# Single-residue variants of a nanobody designed against a RepL domain-containing protein

Target, plasmid replication protein RepL domain-containing protein: MDKRVRTLCEKIHGKKRFEVIEFLALNADENGFVFISIEELSKRLNTSKPTIINTFKFLEEKSLLEKFKNGLYKLK

Starting nanobody (VHH): QLQLVESGGGLVQAGGSLRLSCTASGSTRYMGWFRQGPGKEREFVAVIEVGSGRTYYVDSVKGRFTISRDNAKNTLYLQMNSLKSEDTAVYYCAAKAIGQIEPGYWGKGTRVTVSS

Modelled complex:
């Protein structure tokens, strides 16, 4: 990823929110499914659970993420 | 590498029942069923957490489908009752292995056709 693109994304979303979004984009399978819980993601990214929950809500409101349960999501 | 083998698919009339099975070759954190209808994206159907036994279902199958697991056989089941034509799909078993972050594992699928 271009350094300027990363910097702009981090400024737009905040660094921690961008890291969550980036993880989902890089780790969704070919069908868009991501098999990770809030707890696992919090540990993996060293990011608070509220930050992750709020990021997921943001993505769900934009119809970019579907939640089936904690631990199972689809990136649209 | 975790291997998942589905069975039990077939042709059934509307209102009928089928039971799908999936055997996993190793330890799993959770297992679930997904389906892909003709010309559609793969969608979530049901999942069970292996340790707790807690289950989750998509709304369209609640009350009709039951997910369960036989721990001794390492086998996942999906009991499908009151089948509708909308349930026609290839059904996939999926699992998350213990100690792995990504990816989840998929079976090859078993076809279910519900005739009206």

The site centres on target strands bearing Phe33, Phe35, Phe68 and Leu72, against which binder Tyr30, Phe34, Phe44 and Trp106 rest. Around this hydrophobic surface, target Glu40 pairs with binder Arg29 and Lys96, target Lys69 with binder Glu49, and target Lys74 with binder Glu41. Numbering is sequential along each chain and follows no antibody scheme.

All structures and outcomes are computed predictions, and none has been confirmed by experiment. Each mutant carries one binder edit and is compared with the incumbent, the best design up to that point.

## 1. Tyr56Phe

Binder Tyr56, at the edge of CDR2, lies against target Lys69. Benchmarked against the incumbent, the Tyr56Phe variant ranks about equally for predicted binding and is not kept. Phenylalanine retains that contact and also reaches target Phe68, suggesting that the ring does the packing and the hydroxyl is dispensable.

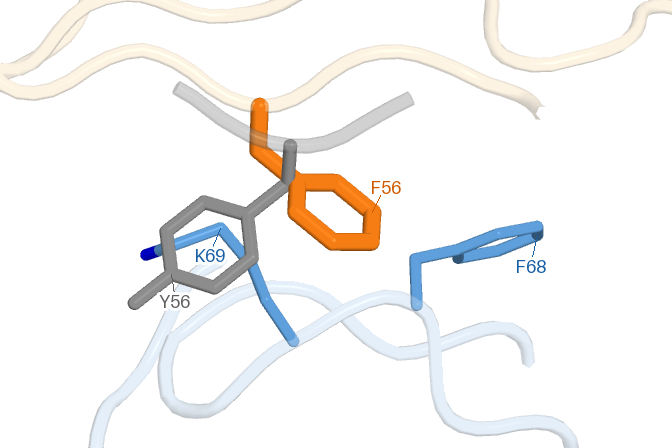
Tyr56Phe beside target Phe68 and Lys69, with the old side chain gray, the new one orange and target residues blue. These views use one predicted model apiece and draw its polar contacts as dashes; the discussion ignores those that don't recur across predictions.

## 2. Ile101Thr

Binder Ile101, in CDR3, only grazes target Phe35, Ile36 and Arg44. The Ile101Thr variant is expected to lose affinity, so isoleucine stays. The mutant cannot be placed reliably on the target, which leaves no contacts to interpret. A smaller, more polar side chain may suit these partly hydrophobic surroundings less well.

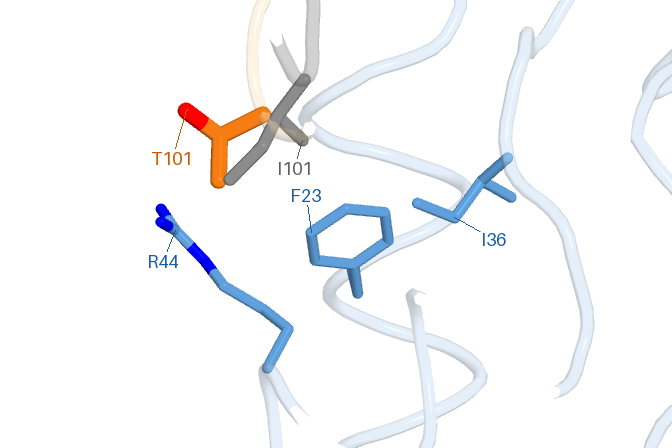
Ile101Thr with target Phe23, Ile36 and Arg44.

## 3. Lys96Met

Binder Lys96, in CDR3, rests on target Phe35, hydrogen-bonds to its backbone and forms a salt bridge with target Glu40. The binder with Lys96Met is predicted to underperform the incumbent and is set aside. Its modelled position is uncertain. Methionine has a similar reach but no charged amine, so loss of the polar interactions is a plausible cause.

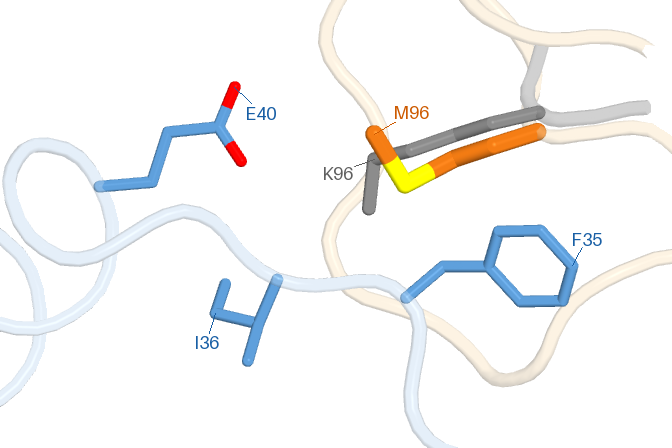
Lys96Met with target Phe35, Ile36 and Glu40.

## 4. Glu102Gly

Binder Glu102, in CDR3, makes only glancing contact with target Asn27, Val34 and Phe35. On this prediction, Glu102Gly would make binding stronger, and the mutant becomes the incumbent. Glycine itself has little contact, but neighbouring Ile101 now settles against target Arg44. Removing a charged side chain with no partner may let the loop fit more closely.

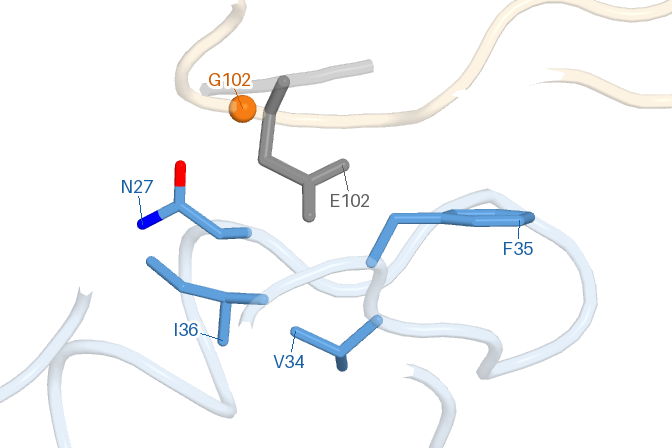
Glu102Gly with target Asn27, Val34, Phe35 and Ile36.

## 5. Tyr30Asp

Binder Tyr30, in CDR1, leans on target Phe35 and hydrogen-bonds to the backbone of target Gly71. Against the incumbent, the Tyr30Asp variant ranks higher for predicted binding and is carried forward. Aspartate exchanges those contacts for a salt bridge with target Lys69. Binder Val47 also gains target Leu72, while binder Ile101 leaves target Arg44. The new charge pair probably outweighs the lost packing.

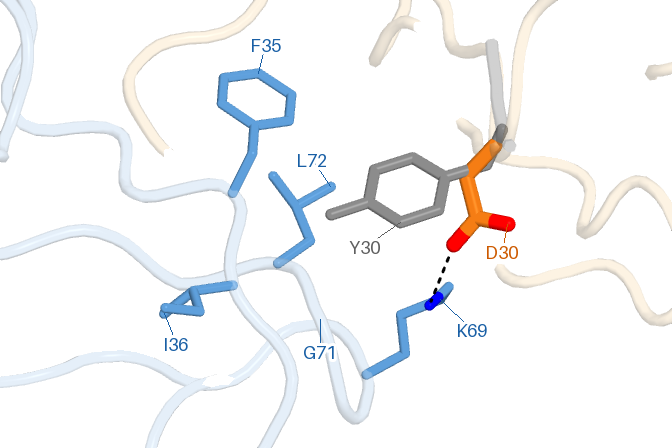
Tyr30Asp with target Phe35, Lys69, Gly71 and Leu72.

## 6. Tyr56Trp

Binder Tyr56 still lies against target Lys69. The Tyr56Trp variant is expected to gain affinity and becomes the incumbent. Tryptophan meets the same lysine, and its broader ring may cover the aliphatic chain better. Indirect effects could also contribute: binder Ile101 now engages target Phe23, Ile36 and Arg44, although binder Arg42 loses a backbone hydrogen bond to target Lys74 and binder Glu49 packs less against Lys69.

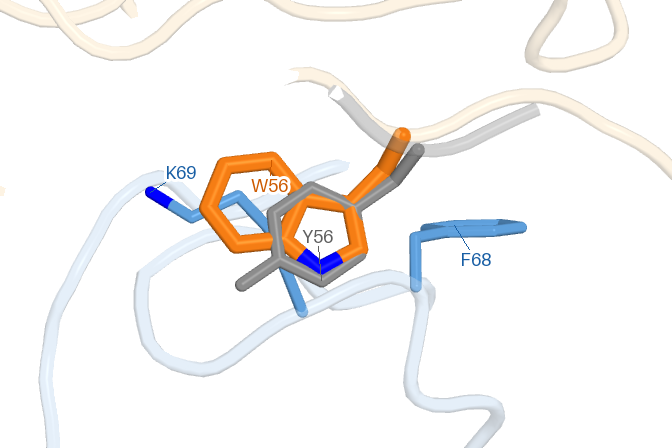
Tyr56Trp with target Phe68 and Lys69.

## 7. Ile101Tyr

Binder Ile101 now sits among target Phe23, Ile36 and Arg44. The binder with Ile101Tyr is predicted to underperform the incumbent by a wide margin and is dropped. Tyrosine keeps these partners, adds target Asn27, and forms hydrogen bonds with Arg44 and, backbone to backbone, with target Phe35. However, binder Asp30 loses its salt bridge, and binder Phe34 parts from target Phe35 and Leu72. Accommodating the hydroxyl-bearing ring may shift the binder at the expense of more valuable contacts.

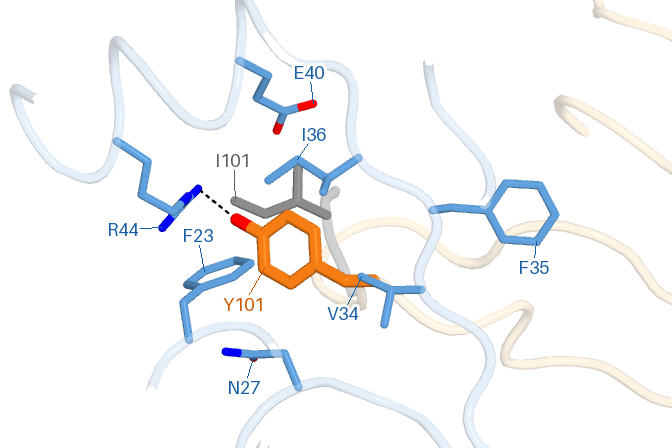
Ile101Tyr with target Phe23, Asn27, Phe35, Ile36 and Arg44.

## 8. Trp56Ile

Binder Trp56 rests against target Lys69. On this prediction, Trp56Ile would make binding much weaker, so tryptophan stays. Isoleucine still touches the lysine, and the contacts alone do not explain so large a loss. A flat aromatic face probably supports the lysine chain better than a short, branched group does.

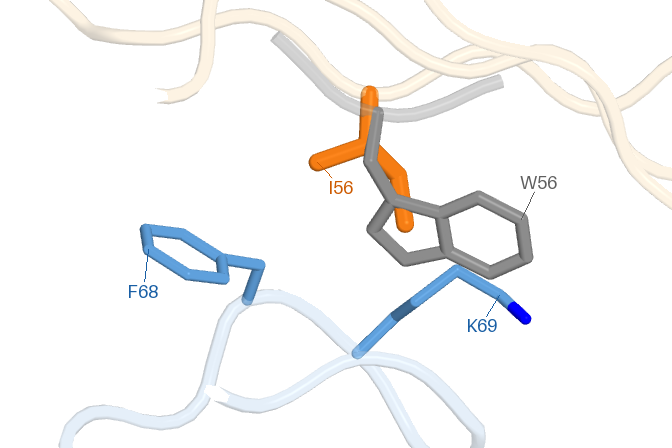
Trp56Ile with target Phe68 and Lys69.

## 9. Lys96Val

Binder Lys96 contacts target Phe35 and pairs with target Glu40. Benchmarked against the incumbent, the Lys96Val variant ranks lower for predicted binding and is not kept. Valine preserves the contact with Phe35 but cannot form the salt bridge. As with methionine, hydrophobic character alone appears insufficient.

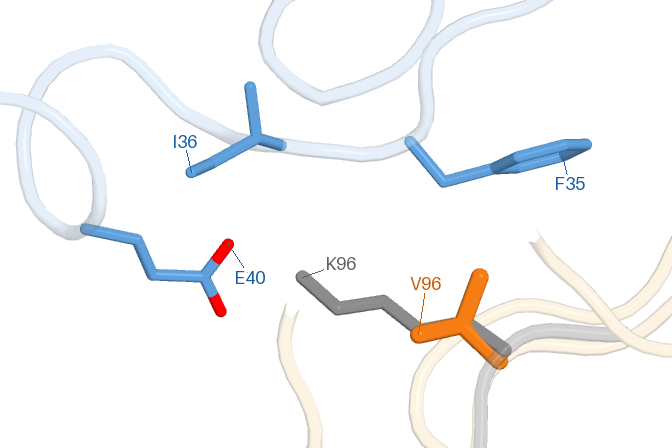
Lys96Val with target Phe35, Ile36 and Glu40.

## 10. Pro103Gly

Binder Pro103, in CDR3, abuts Asp29 in a target loop. The Pro103Gly variant is expected to keep roughly the affinity of the incumbent, which stands. Glycine only brushes target Asn27 and Phe35, and binder Ile101 loses target Ile36. Neither the packing nor the rigidity of proline seems essential here.

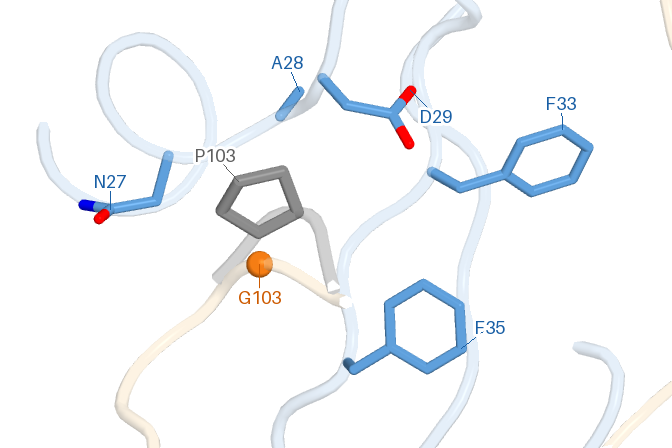
Pro103Gly with target Asn27, Asp29 and Phe35.

## 11. Arg29Glu

Binder Arg29, in CDR1, pairs with target Glu40 in the starting design but has no stable partner in the incumbent. The binder with Arg29Glu is predicted to outbind the incumbent and replaces it. The new glutamate lies near target Glu40, which would ordinarily be repulsive, so its own contacts do not explain the gain. The effect may be indirect, as binder Asp30 gains contact with target Phe35 while binder Phe34 loses it.

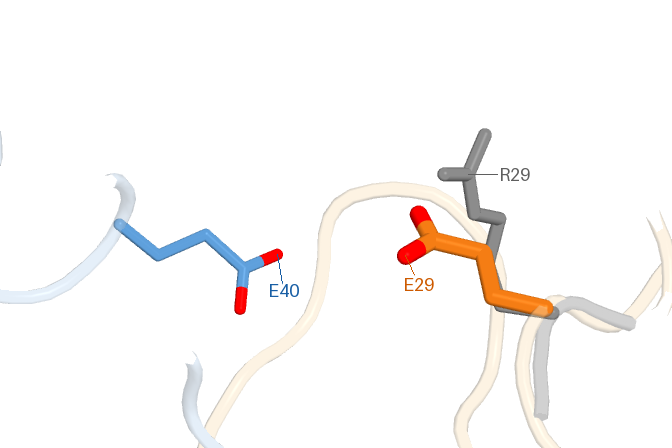
Arg29Glu with target Glu40.

## 12. Asp30Gly

Binder Asp30 now touches target Phe35 as well as pairing with target Lys69. On this prediction, Asp30Gly would make binding much weaker, and aspartate is retained. Glycine makes no lasting contact, and packing gained by binder Phe34, Glu49 and Trp106 does not compensate. The missing salt bridge is the likely cause, perhaps compounded by a more flexible CDR1.

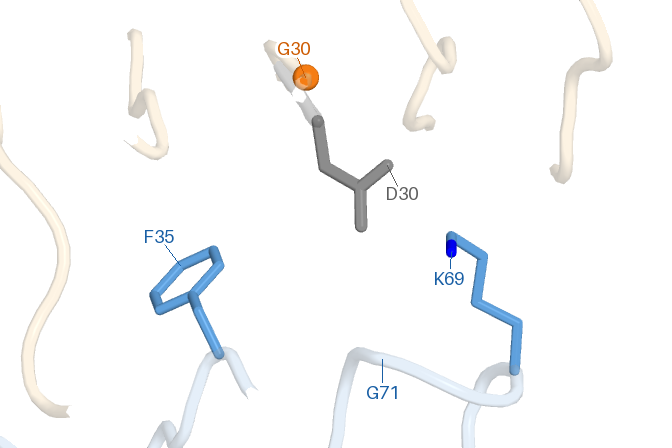
Asp30Gly with target Phe35, Lys69 and Gly71.

## 13. Lys96Ile

Binder Lys96 continues to rest on target Phe35 and pair with target Glu40. Against the incumbent, the Lys96Ile variant ranks far lower for predicted binding and is discarded. Isoleucine keeps only the Phe35 contact, and binder Glu29 is no longer near Glu40. The positive charge again appears important, and here it may also offset repulsion between the two glutamates.

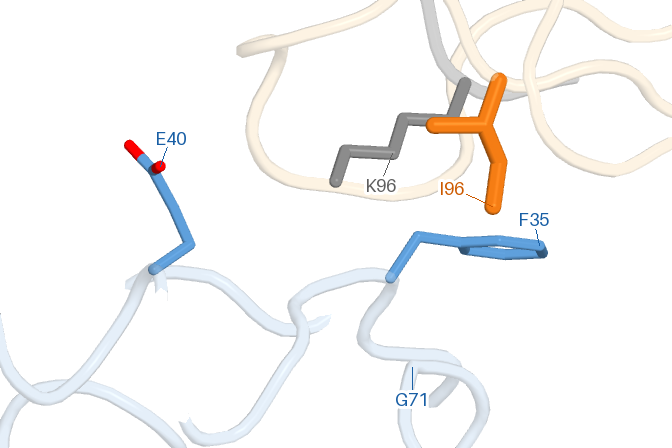
Lys96Ile with target Phe35, Glu40 and Gly71.

## 14. Ala95Leu

Binder Ala95, at the base of CDR3, scarcely reaches target Phe35. The Ala95Leu variant is expected to lose affinity, so alanine stays. Leucine makes no better contact, and binder Asp30 comes away from target Phe35, although binder Arg42 regains its backbone hydrogen bond. The added bulk may disturb how the binder's own loops sit.

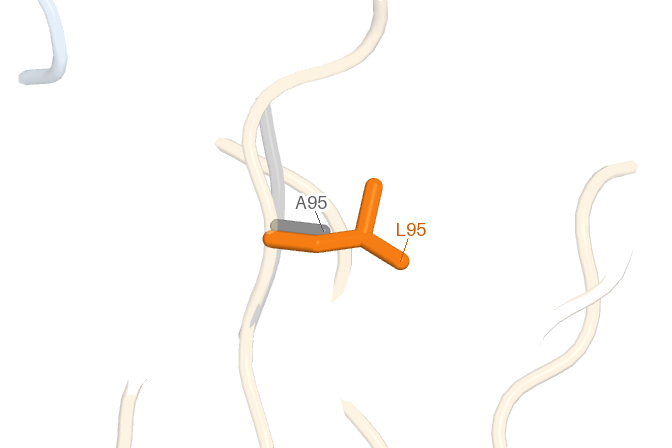
Ala95Leu, with no target residue near enough to be drawn.

## 15. Ile101Phe

Binder Ile101 is in contact with target Phe23, Ile36, Glu40 and Arg44. The binder with Ile101Phe approximately matches the incumbent in predicted binding and is not adopted. Phenylalanine retains these partners except Glu40, and the binder Asp30 salt bridge survives. A ring thus seems tolerated, which points to the hydroxyl as the liability of tyrosine, although that edit was made on an earlier incumbent.

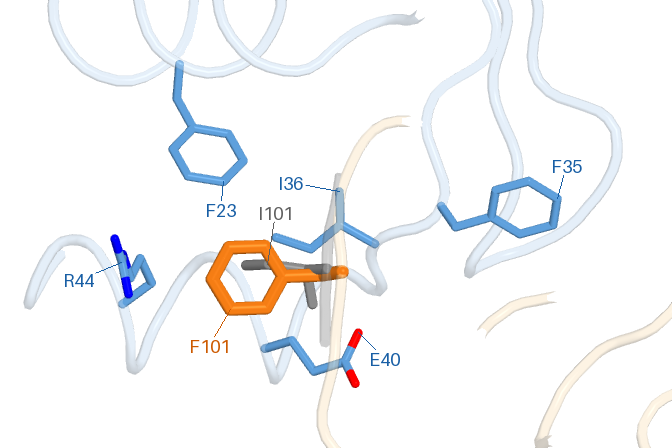
Ile101Phe with target Phe23, Ile36, Glu40 and Arg44.

## 16. Glu49Gln

Binder Glu49, in CDR2, forms a salt bridge with target Lys69. On this prediction, Glu49Gln would leave binding about the same, and the incumbent stands. Glutamine holds no persistent contact with the target. The bridge may be expendable because binder Asp30 already offers that lysine a negative charge.

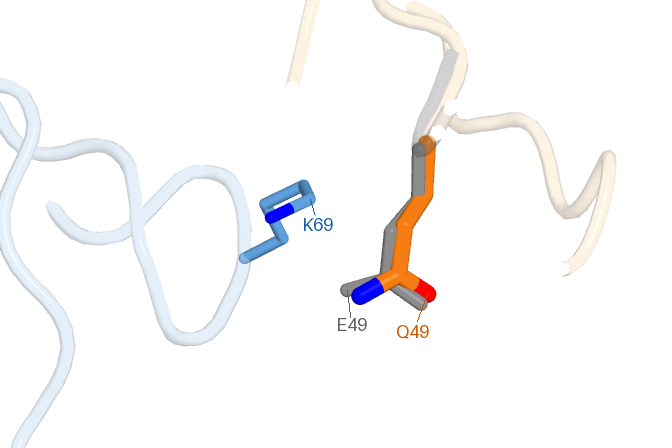
Glu49Gln with target Lys69.

## 17. Ile101Arg

Binder Ile101 lies between hydrophobic Phe23 and Ile36 and charged Glu40 and Arg44 of the target. Benchmarked against the incumbent, the Ile101Arg variant ranks lower for predicted binding and is set aside. Arginine keeps only the Arg44 contact, and binder Asp30 loses target Phe35. Lost hydrophobic packing and the proximity of two positive charges probably both contribute.

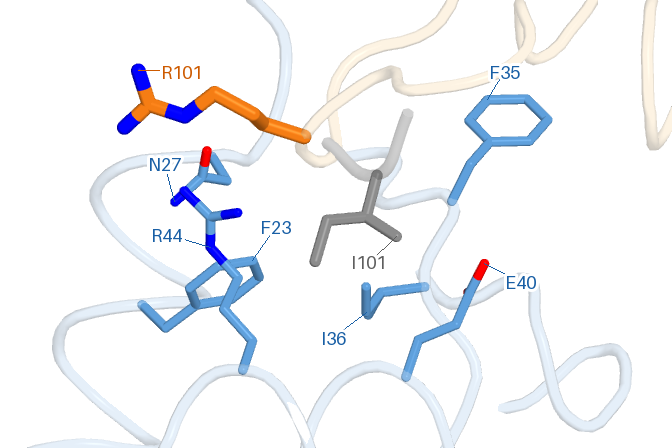
Ile101Arg with target Phe23, Ile36, Glu40 and Arg44.

## 18. Gly102His

In the incumbent, binder Gly102 forms a backbone-to-backbone hydrogen bond with target Phe35. The Gly102His variant is expected to lose affinity, so glycine stays. Histidine lacks that bond and only skims Phe35. Binder Asp30 also loses its packing against that residue, as does binder Trp106 against target Asp29. Like the original glutamate, histidine may be too large to let the backbones approach.

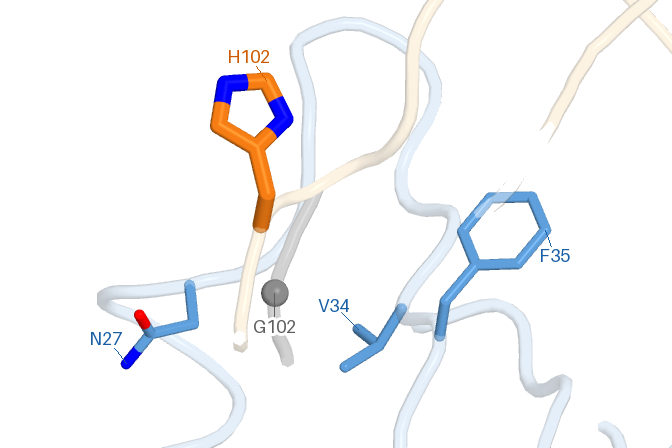
Gly102His with target Asn27, Val34 and Phe35.

## The highest-ranked design

The best design of the series carries Arg29Glu + Tyr30Asp + Tyr56Trp + Glu102Gly. It ranks far above the start for predicted binding, and its interface is modelled with confidence.

Final sequence: QLQLVESGGGLVQAGGSLRLSCTASGSTEDMGWFRQGPGKEREFVAVIEVGSGRTWYVDSVKGRFTISRDNAKNTLYLQMNSLKSEDTAVYYCAAKAIGQIGPGYWGKGTRVTVSS

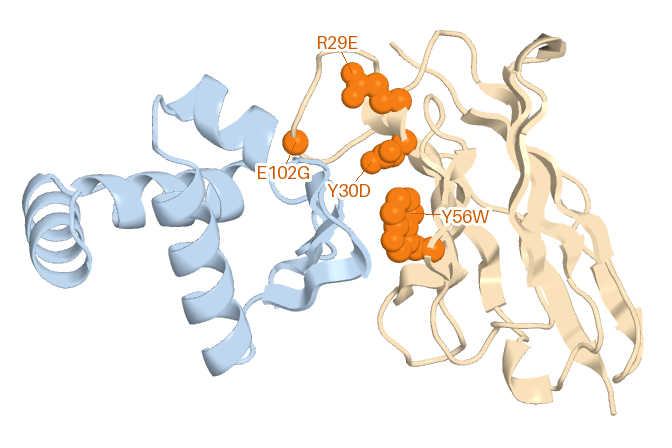
The whole final complex, with the target pale blue, the binder pale orange and the side chains that differ from the start as orange spheres.

## What this target wants from a binder

The predictions favor a binder that engages target Lys69 with both an aspartate at position 30 and an aromatic ring at 56, where tryptophan is the best of those tried. They also favor lysine at binder position 96, which combines packing against target Phe35 with a salt bridge to target Glu40. Further along CDR3, they prefer isoleucine or phenylalanine at 101, facing target Phe23, Ile36 and Arg44, and glycine at 102, where the backbones meet. Binder Phe34, Phe44 and Trp106 cover the hydrophobic strands, although no edit tests their importance.

Glutamate is favored over arginine at binder position 29 for reasons that remain unclear, while Glu49Gln and Pro103Gly are each tolerated. The predictions argue against uncharged hydrophobic residues at 96, glycine at 30, isoleucine at 56, hydroxyl-bearing or positively charged side chains at 101, and added bulk at 95 or 102.